# Designing a minibinder against COP23

A surface that mixes exposed hydrocarbon with polar loops and charged side chains poses a chemical problem: a binder has to cover the nonpolar parts while compensating the polar groups for any water they lose. The site on the circadian oscillating protein COP23 from Chamaesiphon is such a surface. All structures and outcomes here were computed, so effects on binding are plausible estimates rather than measurements.

Target sequence, possibly one domain of the protein: MNRLKLNARFIGLTVTLGSMLLPTFLHPVPIHALPKTTFACIKKGNDPVTVARRGDRVTSPMITWRDKSWGSYTPEKRCQIVSQRLTKAVASSGKLSSLDMTHGVVNSIPVVCYITQKGEKCNSENILFSLKASERGQEQKTIDELLNFSKLGSGSGSVRGGGTGPSTTPLTYGDAIENAFNRAAPDDIDDIK

Starting minibinder, 63 residues: DETEEAKQFILREYRKNAPKMEKEPTEEGKQFRDFGKKEKAGKLTDDDFDEFFEVLMEFKFSQ

A model of the two together, with the target as the first chain:
């Protein structure tokens, strides 16, 4: 009934004589130490979407996968593959801010690649996803769409196979994702970061 | 034509690896058999080539 205006946690601590061990193990809160950034494939409605995760924070959809013209590489499978590649890219570079994208050609196939150092080029080791032959010349538009999810607060993110309006941005992909994490924080928790 | 160069690359890699891969009971083995069946029938489409490039990328990444 009465929840007492007191902190129930402090009352519990004073009752259990083991309280020094409990507060020590429960309450050294690291000041803004960030867990590693990973990427996951989740469902939003009927669509597989790629999101970024950091601790308990999850971004809005970065990529919405709808293109069914890849046969056995269903939208869900492509979502899983690309999410795993992004996780590997950030893990290998050690920081999200180094992550960016470029485009190129590998074995005459147009591709979008992740890079972790400025000036890197596409090769067989850093392909994020390949493009259809009909998308030749549209590679930069695809990259601009991928970056757009952070600027508009879009619930859909970039759509593969459905296209949303392009946007130009000076941000790297890592910066776009960082901005999305800042919006994913509950507005009422940490505006004073 | 870069599209034809891409298709020629994909066909060469298919032919190089097909004798081994078509015998495998794995999903990759099935993907090789399906591509090979369409190639033999003359029914490969641009989408089939796009898909098989994804197969080849995953095959190489698993090496």
């Amino acid at each position: 009934m009465n929840r007492l205006k007191l902190n129930a946690r402090f009352i519990g601590l004073t009752v259990t004589l083991g309280s020094m061990l409990l507060p020590t193990f429960l309450h050294p809160v690291p000041i803004h130490a960030l867990p590693k950034t990973t990427f996951a494939c989740i469902k939003k409605g009927n669509d597989p979407v790629t999101v970024a995760r950091r601790g308990d924070r999850v971004t809005s959809p970065m990529i919405t996968w709808r293109d069914k013209s890849w046969g056995s590489y269903t939208p869900e499978k492509r979502c899983q593959i690309v999410s795993q590649r992004l996780t590997k890219a950030v893990a290998s570079s050690g920081k999200l801010s180094s992550l960016d994208m470029t485009h190129g050609v590998v074995n005459s196939i147009p591709v979008v690649c992740y890079i972790t150092q400025k000036g890197e080029k596409c090769n067989s080791e850093n392909i994020l996803f390949s493009l259809k032959a009909s998308e030749r010349g549209q590679e930069q538009k695809t990259i601009d769409e991928l970056l757009n999810f952070s600027k508009l607060g879009s619930g859909s993110g970039s759509v593969r196979g459905g296209g949303t309006g392009p946007s130009t941005t000076p941000l790297t992909y890592g910066d776009a994702i960082e901005n999305a994490f800042n919006r994913a924080a509950p507005d009422d928790i940490d505006d004073i970061k | 034509d870069e599209t034809e160069e891409a298709k020629q690359f994909i066909l060469r890699e298919y032919r190089k690896n097909a004798p081994k891969m078509e015998k495998e009971p794995t999903e990759e083995g099935k993907q090789f058999r399906d591509f090979g069946k369409k190639e033999k029938a003359g029914k490969l489409t641009d989408d089939d080539f796009d898909e098989f490039f994804e197969v080849l990328m995953e095959f190489k990444f698993s090496q």

In the starting model, binder helix 1 lay against target Asn107, Ser108, Ile109 and Arg136. Helix 2 reached target Ser72 and Lys77, while helix 3 covered the target's Trp70 to Tyr73 loop and its strand residues Ile127 and Ser130. Each trial was made from, and compared with, the incumbent, meaning the best design so far. Substitutions always refer to the binder.

## Helix 1 and the Asn107 to Ile109 segment

Trial 1, p.Glu5Lys, was predicted to be advantageous. Glu5 had hydrogen-bonded to target Ser108, which the lysine only grazed. Binder Glu2 took over the bond to Ser108 and gave up its salt bridge with target Arg136. The benefit may have come from this rearrangement, since the lysine itself made little contact. Lys5 was carried forward.

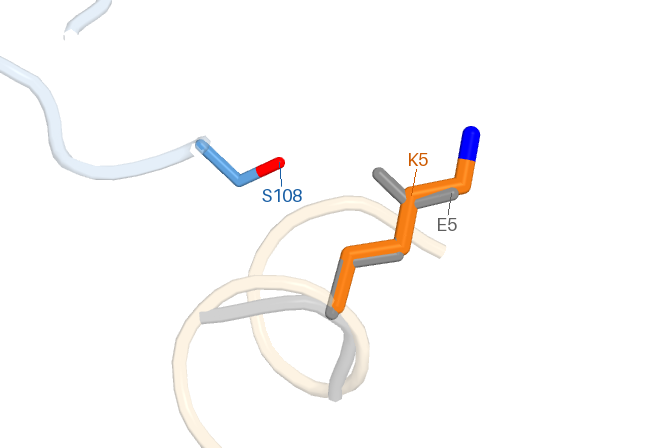
The site of p.Glu5Lys beside target Ser108, with the old side chain gray, the new one orange and target residues blue. The close-ups each come from a single predicted structure, whose polar contacts are dashed; the text goes by what most predictions agree on, which may be fewer bonds.

Trial 2, p.Phe9Gly, ranked far lower than the incumbent. The phenyl ring had rested on target Asn107 and Ile109, whereas glycine kept no lasting contact. Removing the ring probably uncovered nonpolar surface, and glycine's flexibility may also have weakened helix 1.

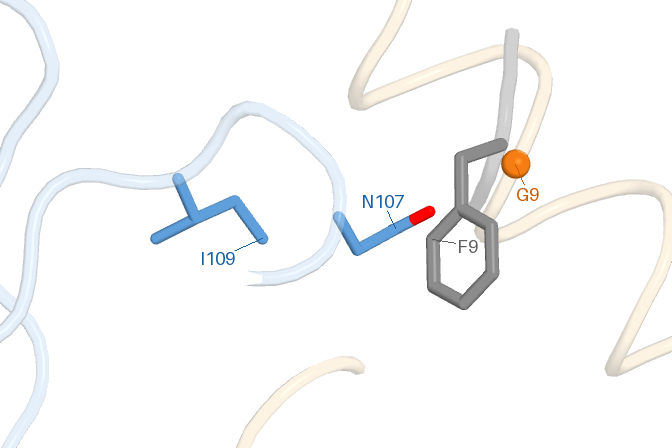
Binder p.Phe9Gly with target Asn107 and Ile109.

## Polar contacts at Ser72 and Arg136

In trial 3, p.Glu51Arg came out far behind in the prediction. Glu51 had fitted against target Trp70, Gly71 and Tyr73 while hydrogen-bonding to the backbone and side chain of Ser72. Arginine reached the backbone of target Ser69 but let go of Ser72 and Tyr73, and salt bridges to target Lys77 and Lys132 disappeared elsewhere. A carboxylate accepts hydrogen bonds whereas a guanidinium donates them, so this loop apparently favored an acceptor.

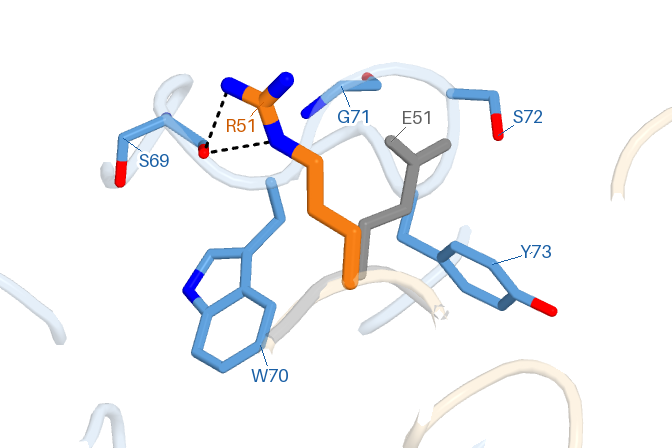
Binder p.Glu51Arg beside the target segment from Ser69 to Tyr73.

Trial 4, p.Glu2Gln, was predicted to be tolerated, ranking about level with the incumbent. Glutamine preserved the backbone hydrogen bond to target Arg136 but lost the packing there and the bond to target Ser108. Those contacts therefore seemed to contribute little. Glu2 stayed.

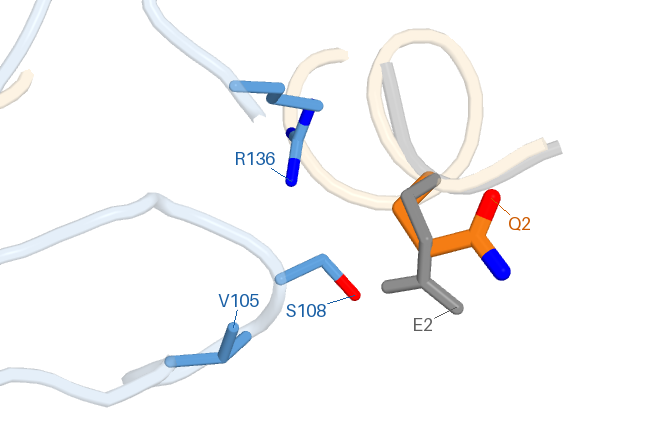
Binder p.Glu2Gln with target Val105, Ser108 and Arg136.

Trial 5, p.Gln31Thr, was computed to be strongly unfavorable. From helix 2, Gln31 had hydrogen-bonded to target Ser72, which the shorter threonine scarcely reached. As in trial 3, a large setback accompanied lost bonding to this serine, suggesting that it was an important polar anchor.

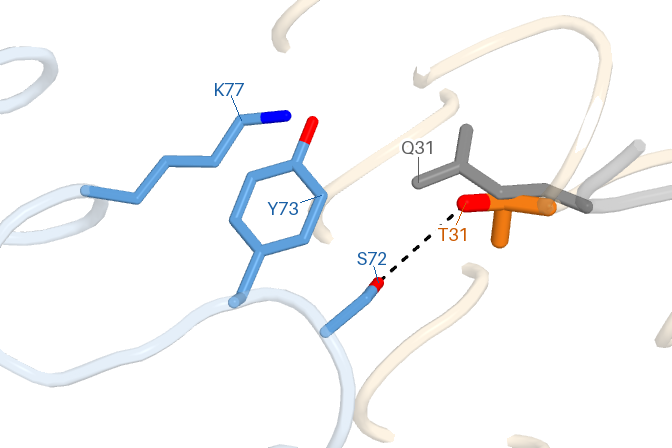
Binder p.Gln31Thr with target Ser72, Tyr73 and Lys77.

## Helix 3 from Arg85 to Ala133

In trial 6, p.Phe61Asp ranked higher and gave the new incumbent. Phe61 had lain against target Arg85, Ser124 and Glu125, whereas aspartate only brushed Arg85. Meanwhile, binder Asp50 exchanged its salt bridge with target Lys132 for a hydrogen bond to the backbone of target Ala133. A small acid near arginine plausibly suited this polar patch better than a hydrophobic ring.

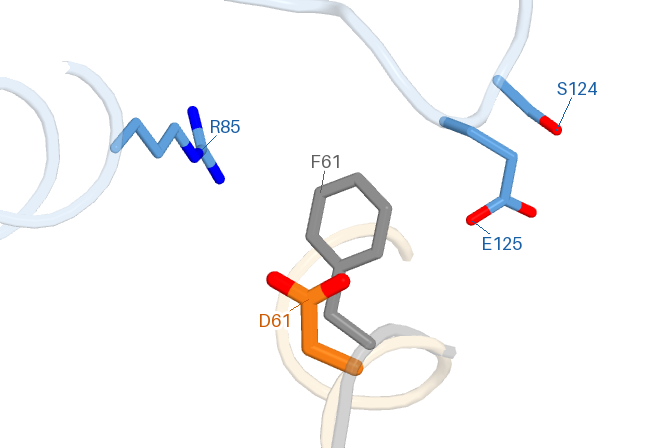
Binder p.Phe61Asp with target Arg85, Ser124 and Glu125.

Trial 7, p.Asp50Pro, was inferior by the score. Proline still touched target Trp70 and Lys132, but the hydrogen bond to Ala133 was gone, and new packing elsewhere did not compensate. Proline also lacks the backbone amide hydrogen used in helical bonding, so it may have strained helix 3.

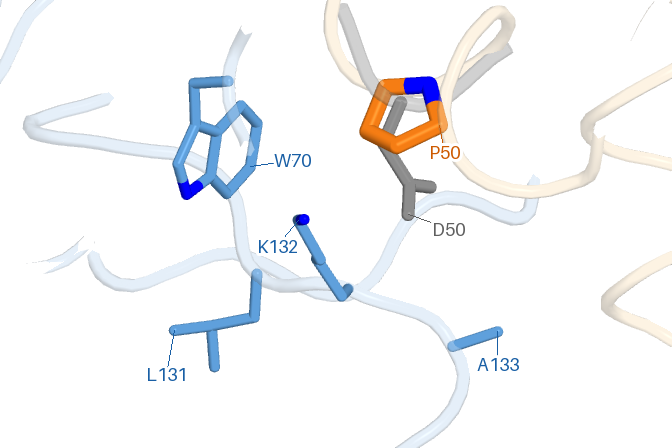
Binder p.Asp50Pro with target Trp70, Leu131, Lys132 and Ala133.

## The strand isoleucines and their neighbors

Trial 8, p.Glu28Leu + p.Met57Leu, came out ahead in the prediction, and both substitutions were kept. Glu28 had made no stable target contact, while Leu28 lightly touched target Tyr73. Leu57 sat on target Ile127, as methionine had. Leucine favors helices and is less flexible than methionine, which might have helped, but the contacts changed little and neither substitution could be credited separately.

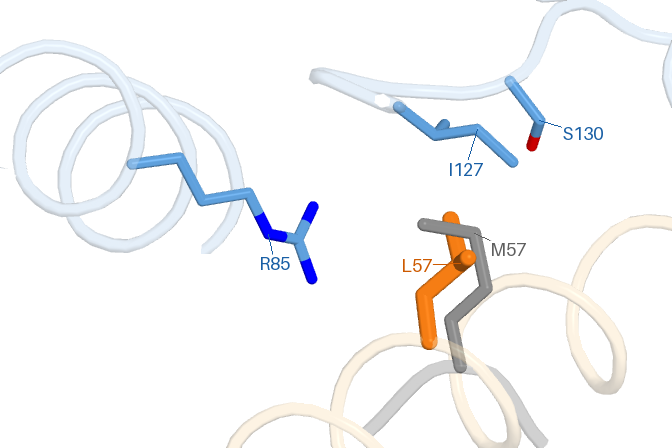
Binder p.Met57Leu with target Arg85, Ile127 and Ser130.

Trial 9, p.Phe9Met, was predicted to be damaging. Methionine met the same target residues as phenylalanine, Asn107 and Ile109, so the contacts alone did not explain the result. A broad, rigid ring may have covered them better than a flexible chain.

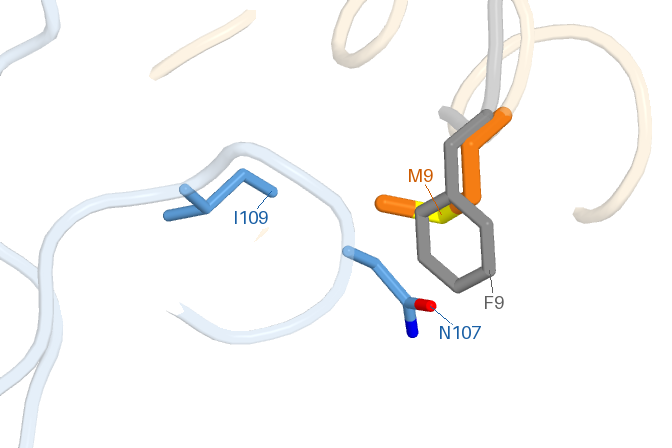
Binder p.Phe9Met with target Asn107 and Ile109.

In trial 10, p.Leu57Tyr ranked lower. Tyrosine retained the packing on target Ile127, hydrogen-bonded to its backbone and leaned on target Arg85. Binder Glu54 gained a salt bridge with Arg85, but Asp61 lost the one it had by then formed, and binder Phe9 and Ile10 came away from target Ile109. The larger ring seemingly won local contacts at the expense of the overall fit.

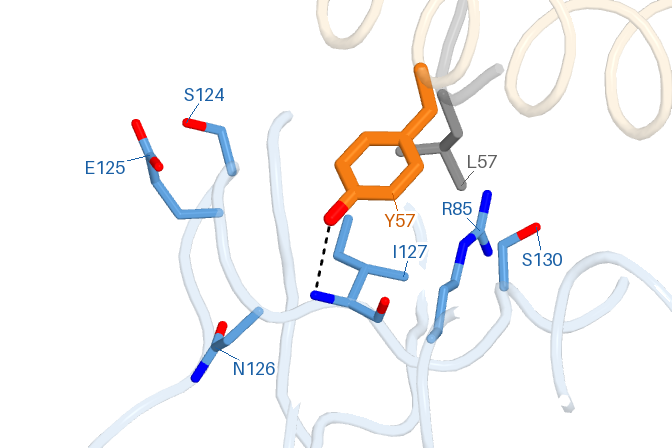
Binder p.Leu57Tyr with target Arg85, Ser124 to Ile127, and Ser130.

Trial 11, p.Glu58Ala, was computed to be roughly neutral and was not adopted. Glu58 had hydrogen-bonded to target Tyr73, packed against Tyr73 and Ile81, and paired with Lys77. Alanine merely skimmed target Tyr73 and Arg85. The lost contacts did not account for the even result; perhaps alanine's helix preference and lower desolvation cost offset them.

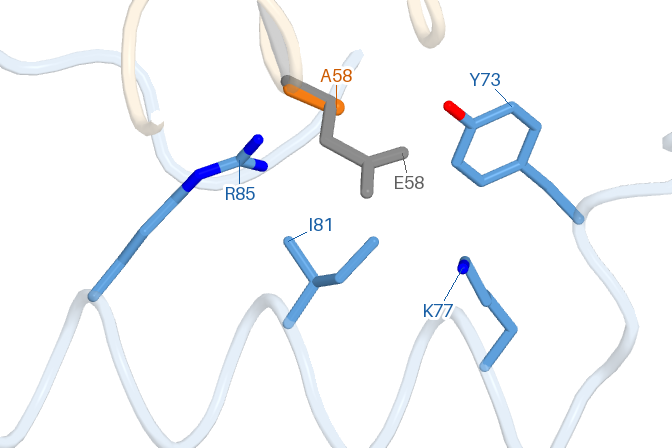
Binder p.Glu58Ala with target Tyr73, Lys77, Ile81 and Arg85.

## Across the site, from Tyr73 to Ile109

Trial 12, p.Glu51Phe + p.Leu57Tyr, was far inferior by the score. Phe51 maintained packing on target Trp70, Gly71 and Tyr73 but could not hydrogen-bond to Ser72. Tyr57 repeated its contacts from trial 10, helix 1 again lost packing on target Ile109, and binder Glu58 parted from target Lys77. Because Tyr57 alone had cost less, the additional penalty probably reflected the missing carboxylate at position 51.

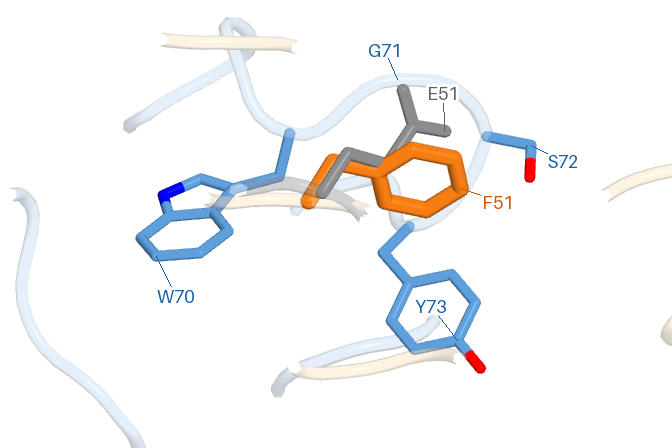
Binder p.Glu51Phe with target Trp70, Gly71, Ser72 and Tyr73.

Trial 13, p.Ala6Tyr, came out behind in the prediction. Tyrosine kept alanine's contacts with target Ser108 and Ile109 and extended to Ala133, but binder Phe9 and Ile10 lost their hold on Ile109. The small alanine had presumably allowed helix 1 to sit close to the target.

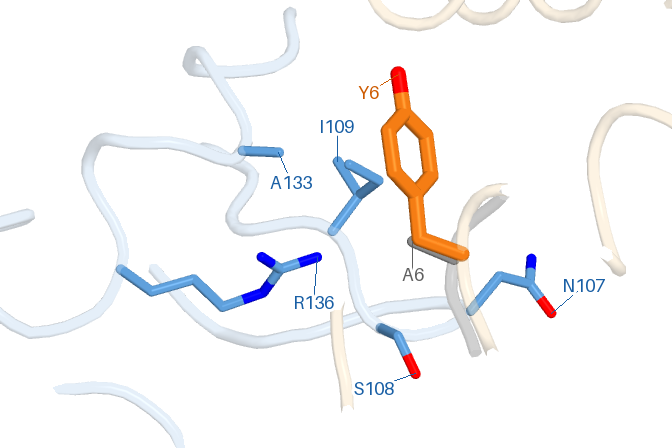
Binder p.Ala6Tyr with target Asn107, Ser108, Ile109, Ala133 and Arg136.

In trial 14, p.Glu58Ile + p.Lys60Tyr was computed to be unfavorable. Ile58 remained against target Tyr73 and Ile81 without glutamate's polar bonds, and Tyr60 made no persistent contact where lysine had paired with target Glu125. Binder Glu51 and Val55 also stopped packing on Tyr73, although Glu54 gained a hydrogen bond to it. Since alanine had been tolerated at position 58, the cost may have come from isoleucine's branching, the replacement of Lys60, or both.

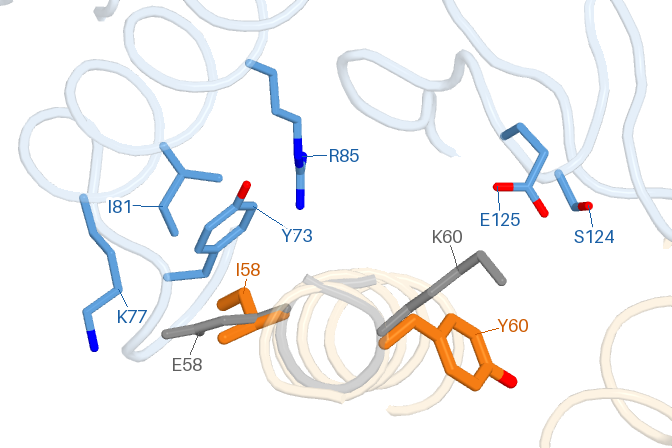
Binder p.Glu58Ile + p.Lys60Tyr with target Tyr73, Lys77, Ile81, Arg85, Ser124 and Glu125.

Trial 15, p.Phe9Thr + p.Leu57Val, was predicted to be severely damaging. Thr9 reached target Asn107 but not Ile109, and Val57 made only glancing contact with target Ile127 and Arg85. Among other shifts, binder Ile10 left Ile109 and Lys60 lost its salt bridge. Shortening both side chains probably left both target isoleucines poorly covered, although the share of each substitution was unresolved.

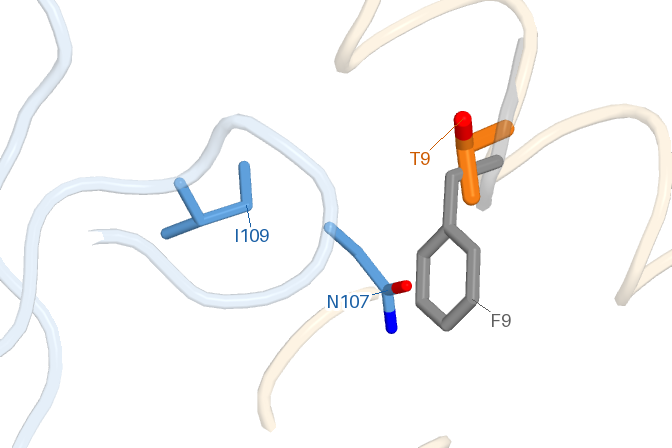
Binder p.Phe9Thr with target Asn107 and Ile109.

Trial 16, p.Glu54Val, ranked about the same, leaving the incumbent in place. Valine preserved packing on target Trp70 and Tyr73 without the hydrogen bonds to Tyr73 and Ser130. Binder Glu51 switched from the backbone of target Ser72 to that of Gly71 but kept its bond to the serine side chain. Packing thus appeared sufficient at position 54.

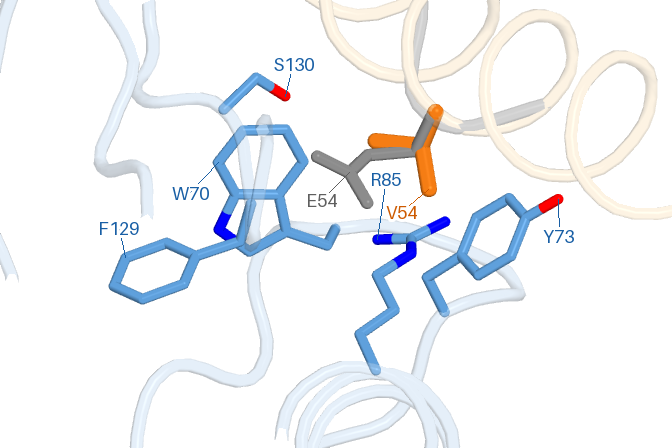
Binder p.Glu54Val with target Trp70, Tyr73, Arg85, Phe129 and Ser130.

## The whole interface

The best design was the incumbent from trial 8, carrying p.Glu5Lys + p.Glu28Leu + p.Met57Leu + p.Phe61Asp. It ranked far higher than the start, and its interface was predicted with confidence.

Final sequence: DETEKAKQFILREYRKNAPKMEKEPTELGKQFRDFGKKEKAGKLTDDDFDEFFEVLLEFKDSQ

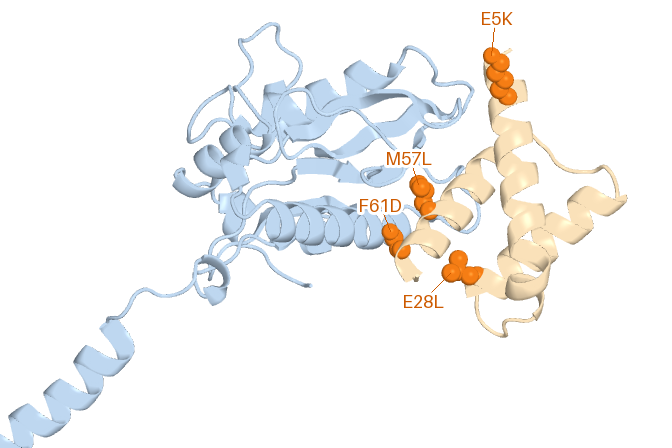
The final complex, with the target pale blue, the binder pale orange and side chains that differ from the start as orange spheres.

The predictions favored polar partners for target Ser72, namely a carboxylate at binder position 51 and glutamine's long amide at 31. Over target Ile109 and Ile127 they favored well-fitted nonpolar side chains: phenylalanine at binder position 9, a small alanine at 6 and leucine at 57. At the binder's margins, they preferred Lys5 to glutamate and Asp61 to phenylalanine, while Glu2, Glu54 and Glu58 each tolerated a replacement. The changes to avoid, according to the models, were losing the hydrogen bonds to Ser72, removing the ring at binder position 9, crowding 6 or 57 with tyrosine, and placing proline at 50.